The target is a transposase IS30-like HTH domain-containing protein from Bacillota.

Target sequence: MGQKLRYLGPEDRATIERLHNDRAPVALIAEKIGVHPATIYRELRNGYTGAVDKYGFRVYSAKVAQITAERNFQKSRGKRQAAL

Starting minibinder, 74 residues: NMILNLIKATIAFVEKYEDYFDDPDDHKAILKIKKKLLTLREAYEAGEVTDAEALREWRYLAMLANMYIGKVTN

A model of the two together, with the target as the first chain:
């Protein structure tokens, strides 16, 4: 079952946080995780804390990204409930 | 916009030389670099990255493109 596109898990988000904090380019992060660069751009956006550091990078938090992912899942469930 | 022009120019640079590679691994690598540049352009146009983030990414990808294309132009 390692042939499917990967869903990002907590370990992936921790790796993204470390590499992003080290100012790694998205291309390197994507190769390390094994996903398309667009997936990393989207993940960084979802984990954006609202702060920008002194280098002009948006501050990413794996915890915030996990909360965003969980919120998106709950919205999907809520839409199914409303459609009943 | 200077950053968008830098990205576009680097894509054009890759497109000029991408068919010069006889080594299949190098050809695959330069095409991957082009894909990453196109993804960067889309993210920047969509407002998904700051100027600093886009410039840092562009510097990295341009450096890689120059390294590979230097193999077939020097």
């Amino acid at each position: 079952m390692g042939q499917k596109l990967r869903y990002l898990g907590p370990e992936d988000r921790a790796t993204i946080e470390r590499l992003h904090n080290d100012r790694a380019p998205v291309a390197l992060i994507a190769e390390k995780i094994g996903v398309h660069p667009a997936t990393i751009y989207r993940e960084l956006r979802n984990g954006y804390t609202g702060a920008v550091d002194k280098y002009g990078f948006r501050v990413y938090s794996a915890k915030v990204a996990q909360i965003t992912a969980e919120r998106n899942f709950q919205k999907s469930r809520g839409k199914r409930q409303a459609a009943l | 916009n200077m950053i968008l022009n830098l990205i576009k120019a680097t894509i054009a640079f890759v497109e000029k030389y991408e068919d010069y590679f006889d080594d299949p691994d190098d050809h695959k690598a330069i095409l991957k670099i082009k894909k990453k540049l196109l993804t960067l352009r889309e993210a920047y146009e969509a407002g998904e990255v700051t100027d600093a983030e886009a410039l840092r990414e562009w510097r990295y990808l341009a450096m890689l493109a120059n390294m590979y294309i230097g193999k077939v132009t020097n």

All structures and effects on binding here are computed rather than measured, and reflect how a structure prediction model judges the interface.

## Variant 1: E57V

The starting design serves as the first template. Its E57, in helix 3, lies against target P25 and V26 and hydrogen-bonds to the backbone of V26 and A27. Replacing it with valine is predicted to diminish binding. No reliable bound structure emerges, probably because valine has no side-chain oxygen to accept those hydrogen bonds.

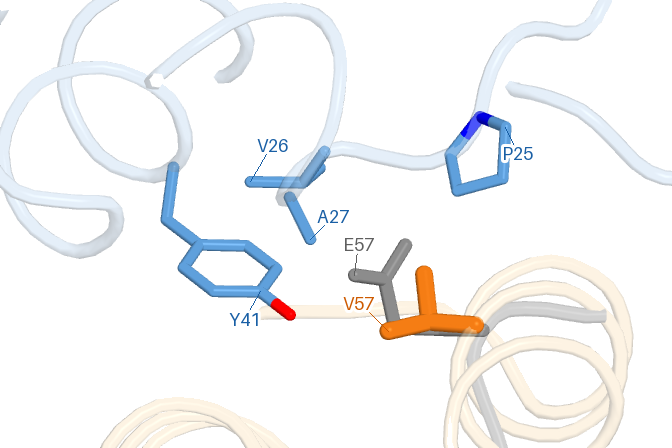
E57V beside target P25, V26, A27 and Y41, with the old side chain in gray, the new one in orange and target residues in blue. Only one of the repeated predictions is pictured each time, with dashes for its possible hydrogen bonds; the discussion ignores those that don't recur across predictions.

## Variant 2: K36G

In helix 2, binder K36 touches target A27 and forms a salt bridge with target E31. The glycine variant is expected to be a weaker binder than the template, and its placement on the target is uncertain. Glycine gives up both the charge and the side-chain packing, and its flexibility may also loosen the helix.

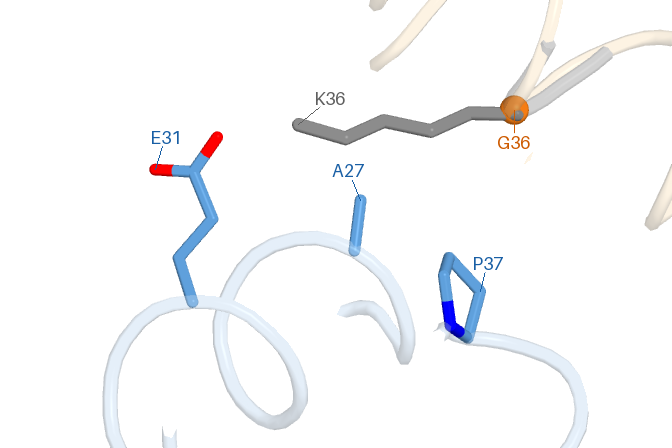
K36G shown with target A27, E31 and P37.

## Variant 3: R56P

Binder R56, in helix 3, rests against target R23 and F57 and hydrogen-bonds to the R23 backbone. Proline here is computed to be unfavorable, leaving no dependable model of the complex. It cannot donate the hydrogen bond and tends to disrupt helices, and either could account for the result.

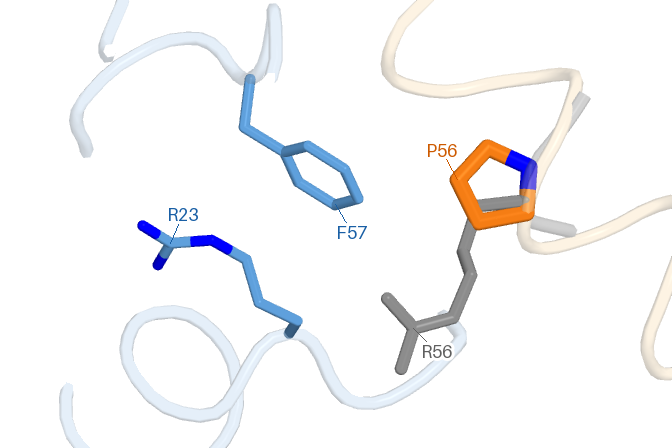
R56P next to target R23 and F57.

## Variant 4: T39L

Leucine replaces binder T39, a helix 2 residue nestled against target P37, A38 and Y41. The result is a poorer predicted binder whose contacts cannot be assigned with confidence. One possibility is that the longer side chain does not fit where the two helices meet.

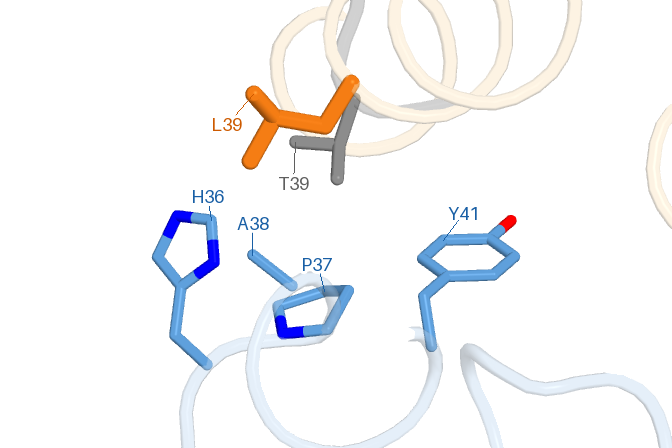
T39L among target H36, P37, A38 and Y41.

## Variant 5: E53K

From helix 3, binder E53 contacts target F57 and hydrogen-bonds to the backbone of target R58. Reversing its charge with lysine is predicted to diminish binding. The variant finds no well-defined position on the target. Lysine cannot accept a hydrogen bond as glutamate does, and it may also be repelled by target R58.

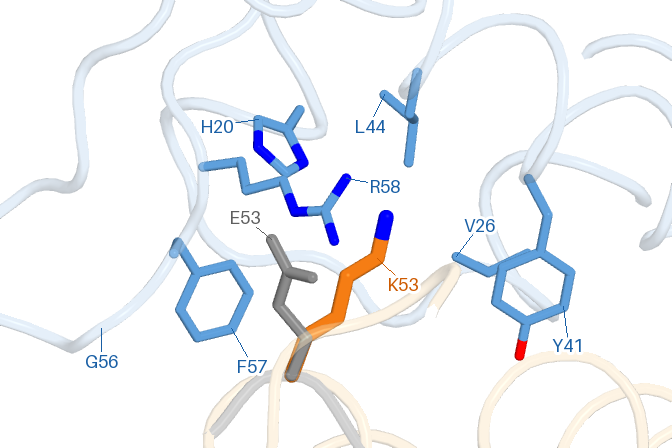
E53K with target H20, V26, Y41, L44, G56, F57 and R58.

## Variant 6: R56M

Methionine takes the place of binder R56, which meets target R23 and F57 and bonds to the R23 backbone. This variant is expected to be a weaker binder, and how it would dock is unclear. Methionine is long and well suited to helices, so the result suggests that arginine's polar, charged tip matters here.

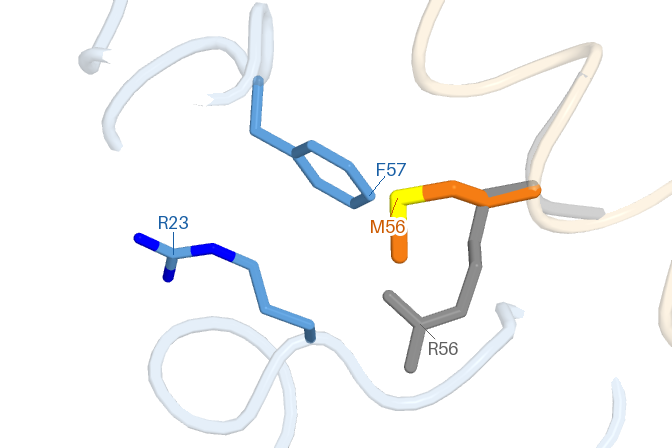
R56M beside target R23 and F57.

## Variant 7: T50D

Binder T50 sits in the loop between helices 2 and 3, hydrogen-bonding to the backbone of target G56 and leaning on target R58. Its replacement by aspartate is computed to be unfavorable. The modelled complex is too uncertain to show new contacts, but a likely cause is that aspartate cannot donate a hydrogen bond as the threonine hydroxyl can.

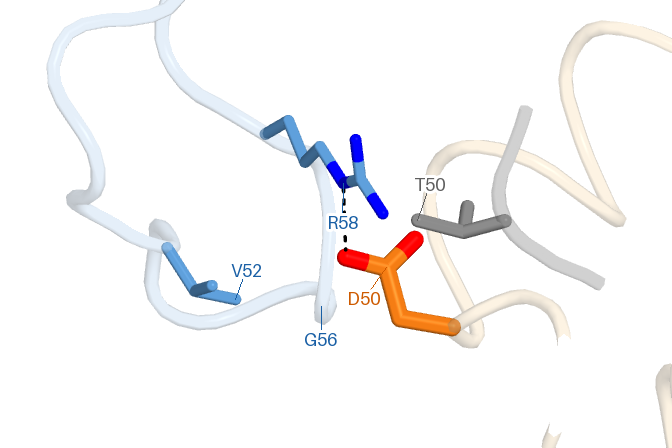
T50D near target V52, G56 and R58.

## Variant 8: A43M

Binder A43, in helix 2, touches target Y41. With methionine there, the design is a poorer predicted binder and lacks a convincing bound arrangement. The contacts do not explain why, though holding a flexible side chain in place may cost more than its packing returns.

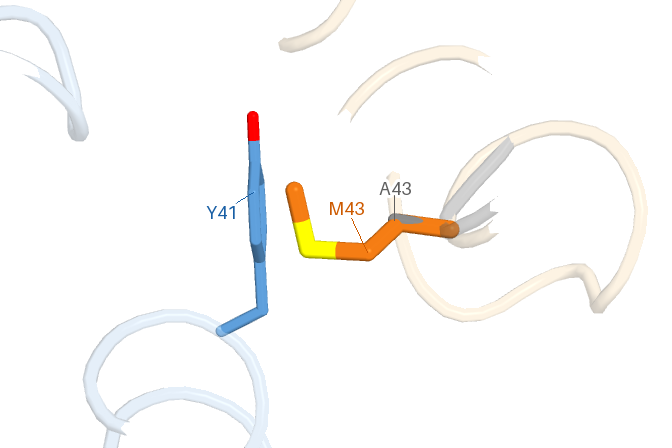
A43M next to target Y41.

## Variant 9: L61A

In helix 3, binder L61 only grazes target A27. Trimming it to alanine is predicted to diminish binding, and the binder can no longer be placed reliably. So slight a contact hardly explains this. Leucine may instead support the binder's own fold or the side chains around it.

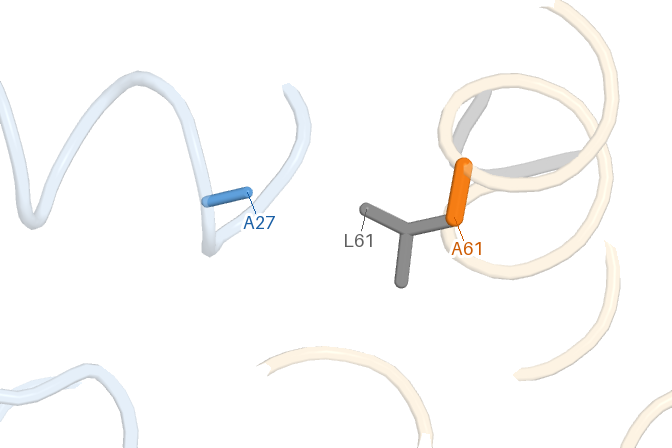
L61A shown with target A27.

## Variant 10: E53R

Arginine replaces binder E53, which lies on target F57 and bonds to the backbone of target R58. A weaker binder is expected, so the starting design remains the template. As with lysine, no trustworthy docking results. Together the two replacements suggest that this site prefers a hydrogen-bond acceptor to a positive charge.

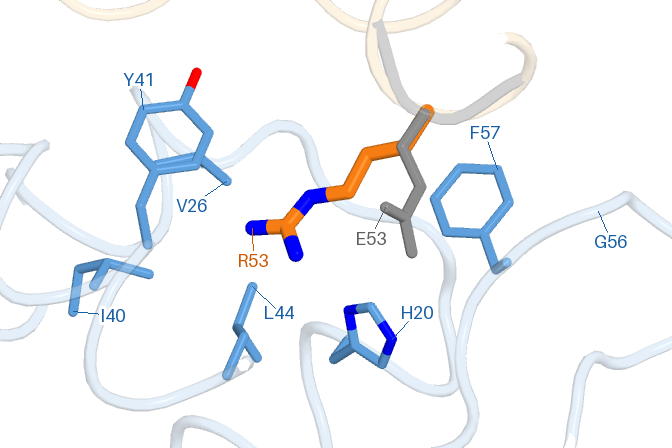
E53R with target H20, V26, I40, Y41, L44, G56 and F57.

## Variant 11: A43F

Phenylalanine replaces binder A43, whose methyl group contacts target Y41. This is predicted to boost binding greatly, and the variant becomes the template.

The ring packs against target A38, Y41 and R42. Nearby, the backbone hydrogen bond to target R58 passes from binder G47 to E48, and binder E53 gains a salt bridge with that same arginine. Since methionine is computed to be unfavorable at position 43, added hydrophobic bulk alone is an unlikely explanation. A flat, rigid ring probably fits this face of the target helix better, and the adjustments around target R58 may contribute.

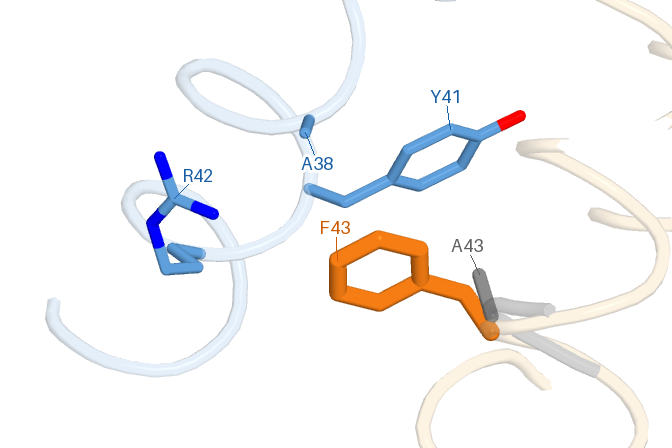
A43F against target A38, Y41 and R42.

## Variant 12: E57D

On the A43F template, aspartate shortens binder E57, which contacts target P25 and V26 and bonds to the backbone of V26 and A27. Predicted binding is essentially unchanged, and the template keeps glutamate.

D57 retains the packing and backbone bond at target V26, loses P25 and A27, and adds a hydrogen bond to target Y41. Elsewhere, binder K36 leaves target A27, and binder R56 loses its bond to the target R23 backbone. The carboxylate seems to preserve the main interaction, with the new bond perhaps offsetting the losses.

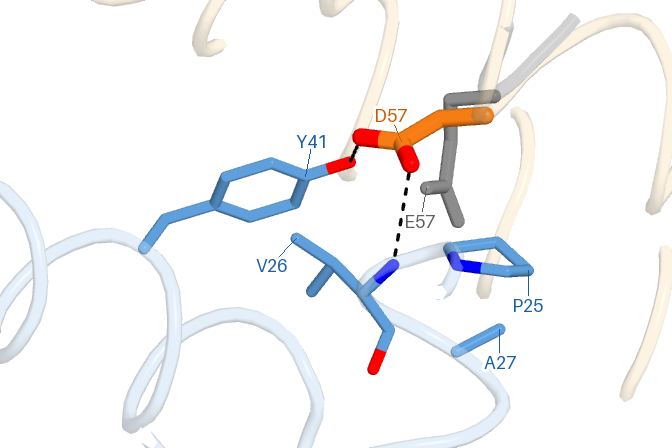
E57D beside target P25, V26, A27 and Y41.

## Variant 13: Y60L

Binder Y60, in helix 3, spreads over target P25, A27 and L28. Leucine in its place is computed to be about neutral and is not carried forward.

L60 touches target R23 and P25, and the binder shifts on the target. Binder F43 trades target R42 for H36 and P37, binder T39 loses target A38 and Y41, and binder E48 gains a backbone hydrogen bond to target R45. The interface appears to accommodate the smaller hydrophobic residue by settling into a different but comparable fit.

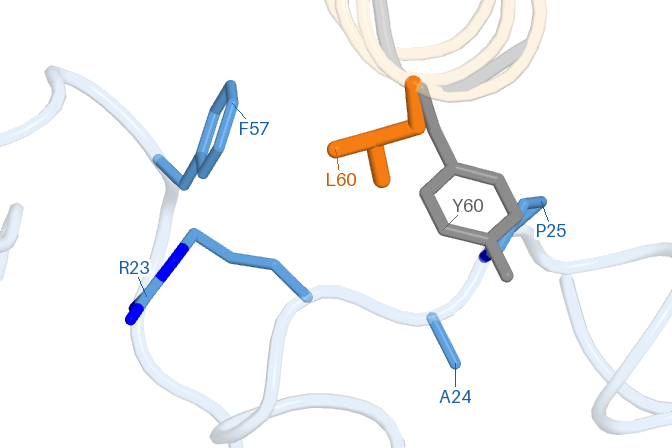
Y60L with target R23, A24, P25 and F57.

## Variant 14: E57K

Lysine replaces binder E57, which sits against target P25 and V26 and accepts hydrogen bonds from the backbone of V26 and A27. The variant is expected to be a far weaker binder than the template, with no clear binding mode. Backbone NH groups at the start of a helix, as here on the target, favor a negative partner. Lysine brings the opposite charge and cannot accept their bonds, which probably explains the drop.

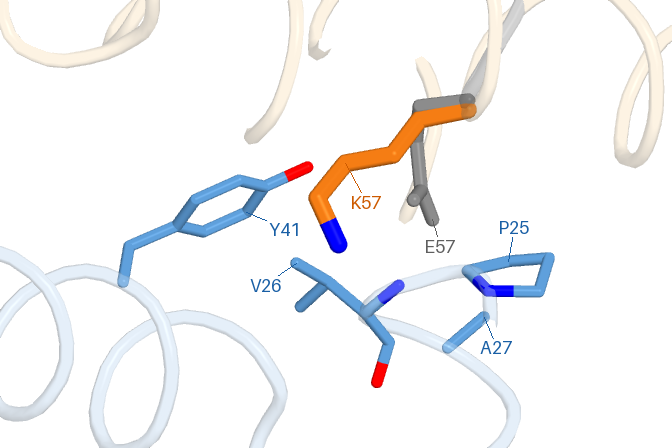
E57K near target P25, V26, A27 and Y41.

## Variant 15: K35D

Binder K35, in helix 2, touches target H36 in the starting design but has no consistent target contact in the A43F template. Aspartate here gives a better predicted binder, and K35D/A43F becomes the template.

D35 hydrogen-bonds to target H36, and binder T39 now packs against that histidine too. The short carboxylate likely offers the imidazole ring a well-placed partner that the long, mobile lysine does not.

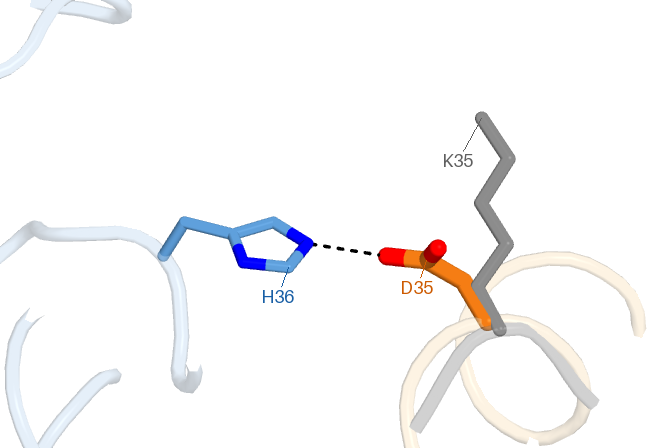
K35D next to target H36.

## Variant 16: E57D

Aspartate again replaces binder E57, this time on the K35D/A43F template, where the glutamate still contacts target P25 and V26 and the backbone of V26 and A27. The replacement is predicted to leave binding about the same, so E57 stays.

D57 bonds to the target V26 backbone and to target Y41, and packs against both residues. Binder E53 gains packing with target R58 and binder R56 with target R23, while binder K36 loses target A27. On both templates, the acidic group seems to matter more than the length of the side chain.

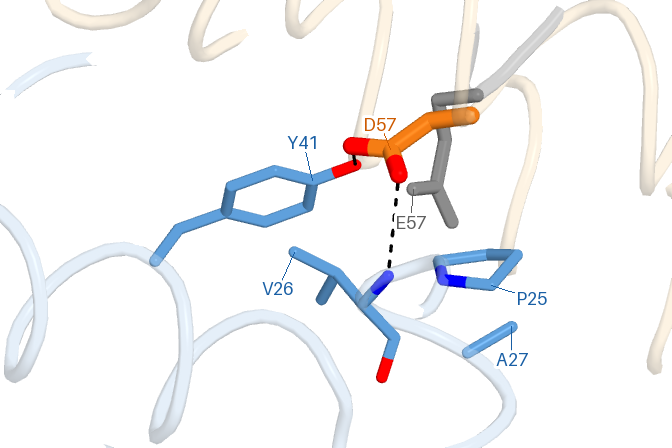
E57D shown with target P25, V26, A27 and Y41.

## Variant 17: E48W

Binder E48, in the loop, rests on target R45, forms a salt bridge with it, and makes a backbone hydrogen bond to target R58. Tryptophan here is computed to be highly unfavorable and is not kept. The complex cannot be modelled with confidence. The replacement removes the charge that pairs with target R45, and the bulky indole may also distort a loop that makes several target contacts.

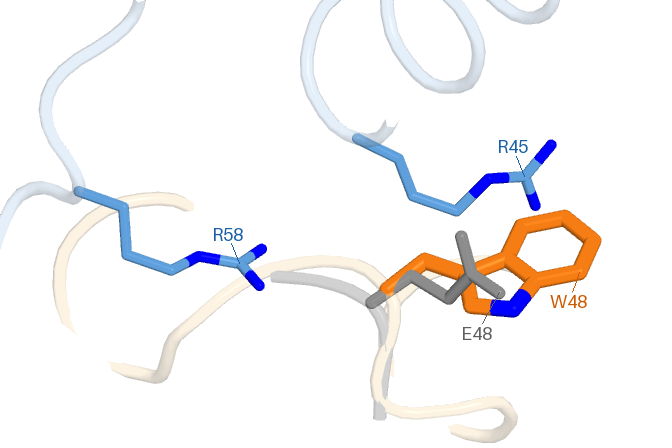
E48W beside target R45 and R58.

## Final design

The best design overall is K35D/A43F. Its interface is confidently predicted, and it is expected to be a far stronger binder than the starting design.

Final sequence: NMILNLIKATIAFVEKYEDYFDDPDDHKAILKIKDKLLTLREFYEAGEVTDAEALREWRYLAMLANMYIGKVTN

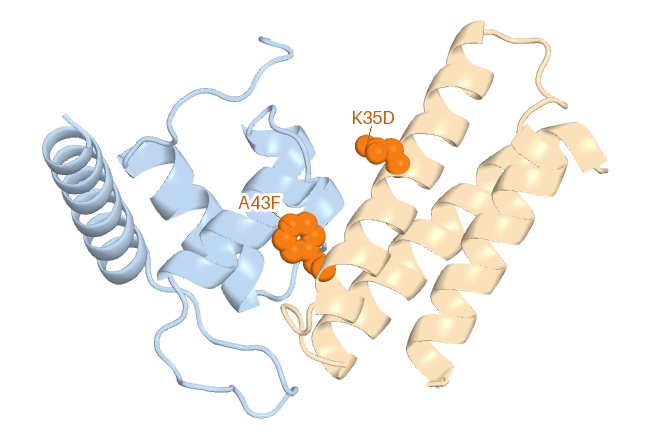
The whole final complex, with the target in pale blue, the binder in pale orange and the changed side chains, D35 and F43, as orange spheres.

## What the target wants from a binder

Along binder helix 2, the predictions favor phenylalanine at 43 to cover target A38, Y41 and R42, the largest gain in the series. They also favor aspartate at 35 to hydrogen-bond with target H36, lysine at 36 to pair with target E31, and a compact threonine at 39.

In the binder's loop, the preferred residues are glutamate at 48, opposite target R45, and threonine at 50, bonded to the target G56 backbone. Binder V49 and A52 also contact the target but are not varied here.

Binder helix 3 appears to rely on hydrogen bonds to the target's backbone: glutamate at 53 for target R58, with which it also forms a salt bridge, arginine at 56 for target R23, and either glutamate or aspartate at 57 for target V26. Binder position 60 accepts tyrosine or leucine, and leucine is favored over alanine at 61.

The predictions argue most strongly against lysine at binder position 57 and tryptophan at 48. They also disfavor glycine at 36, leucine at 39, methionine at 43, aspartate at 50, a positive charge at 53, proline or methionine at 56, and valine at 57. Overall, they favor an aromatic ring beside target Y41, surrounded by polar side chains matched to the target's charges and exposed backbone.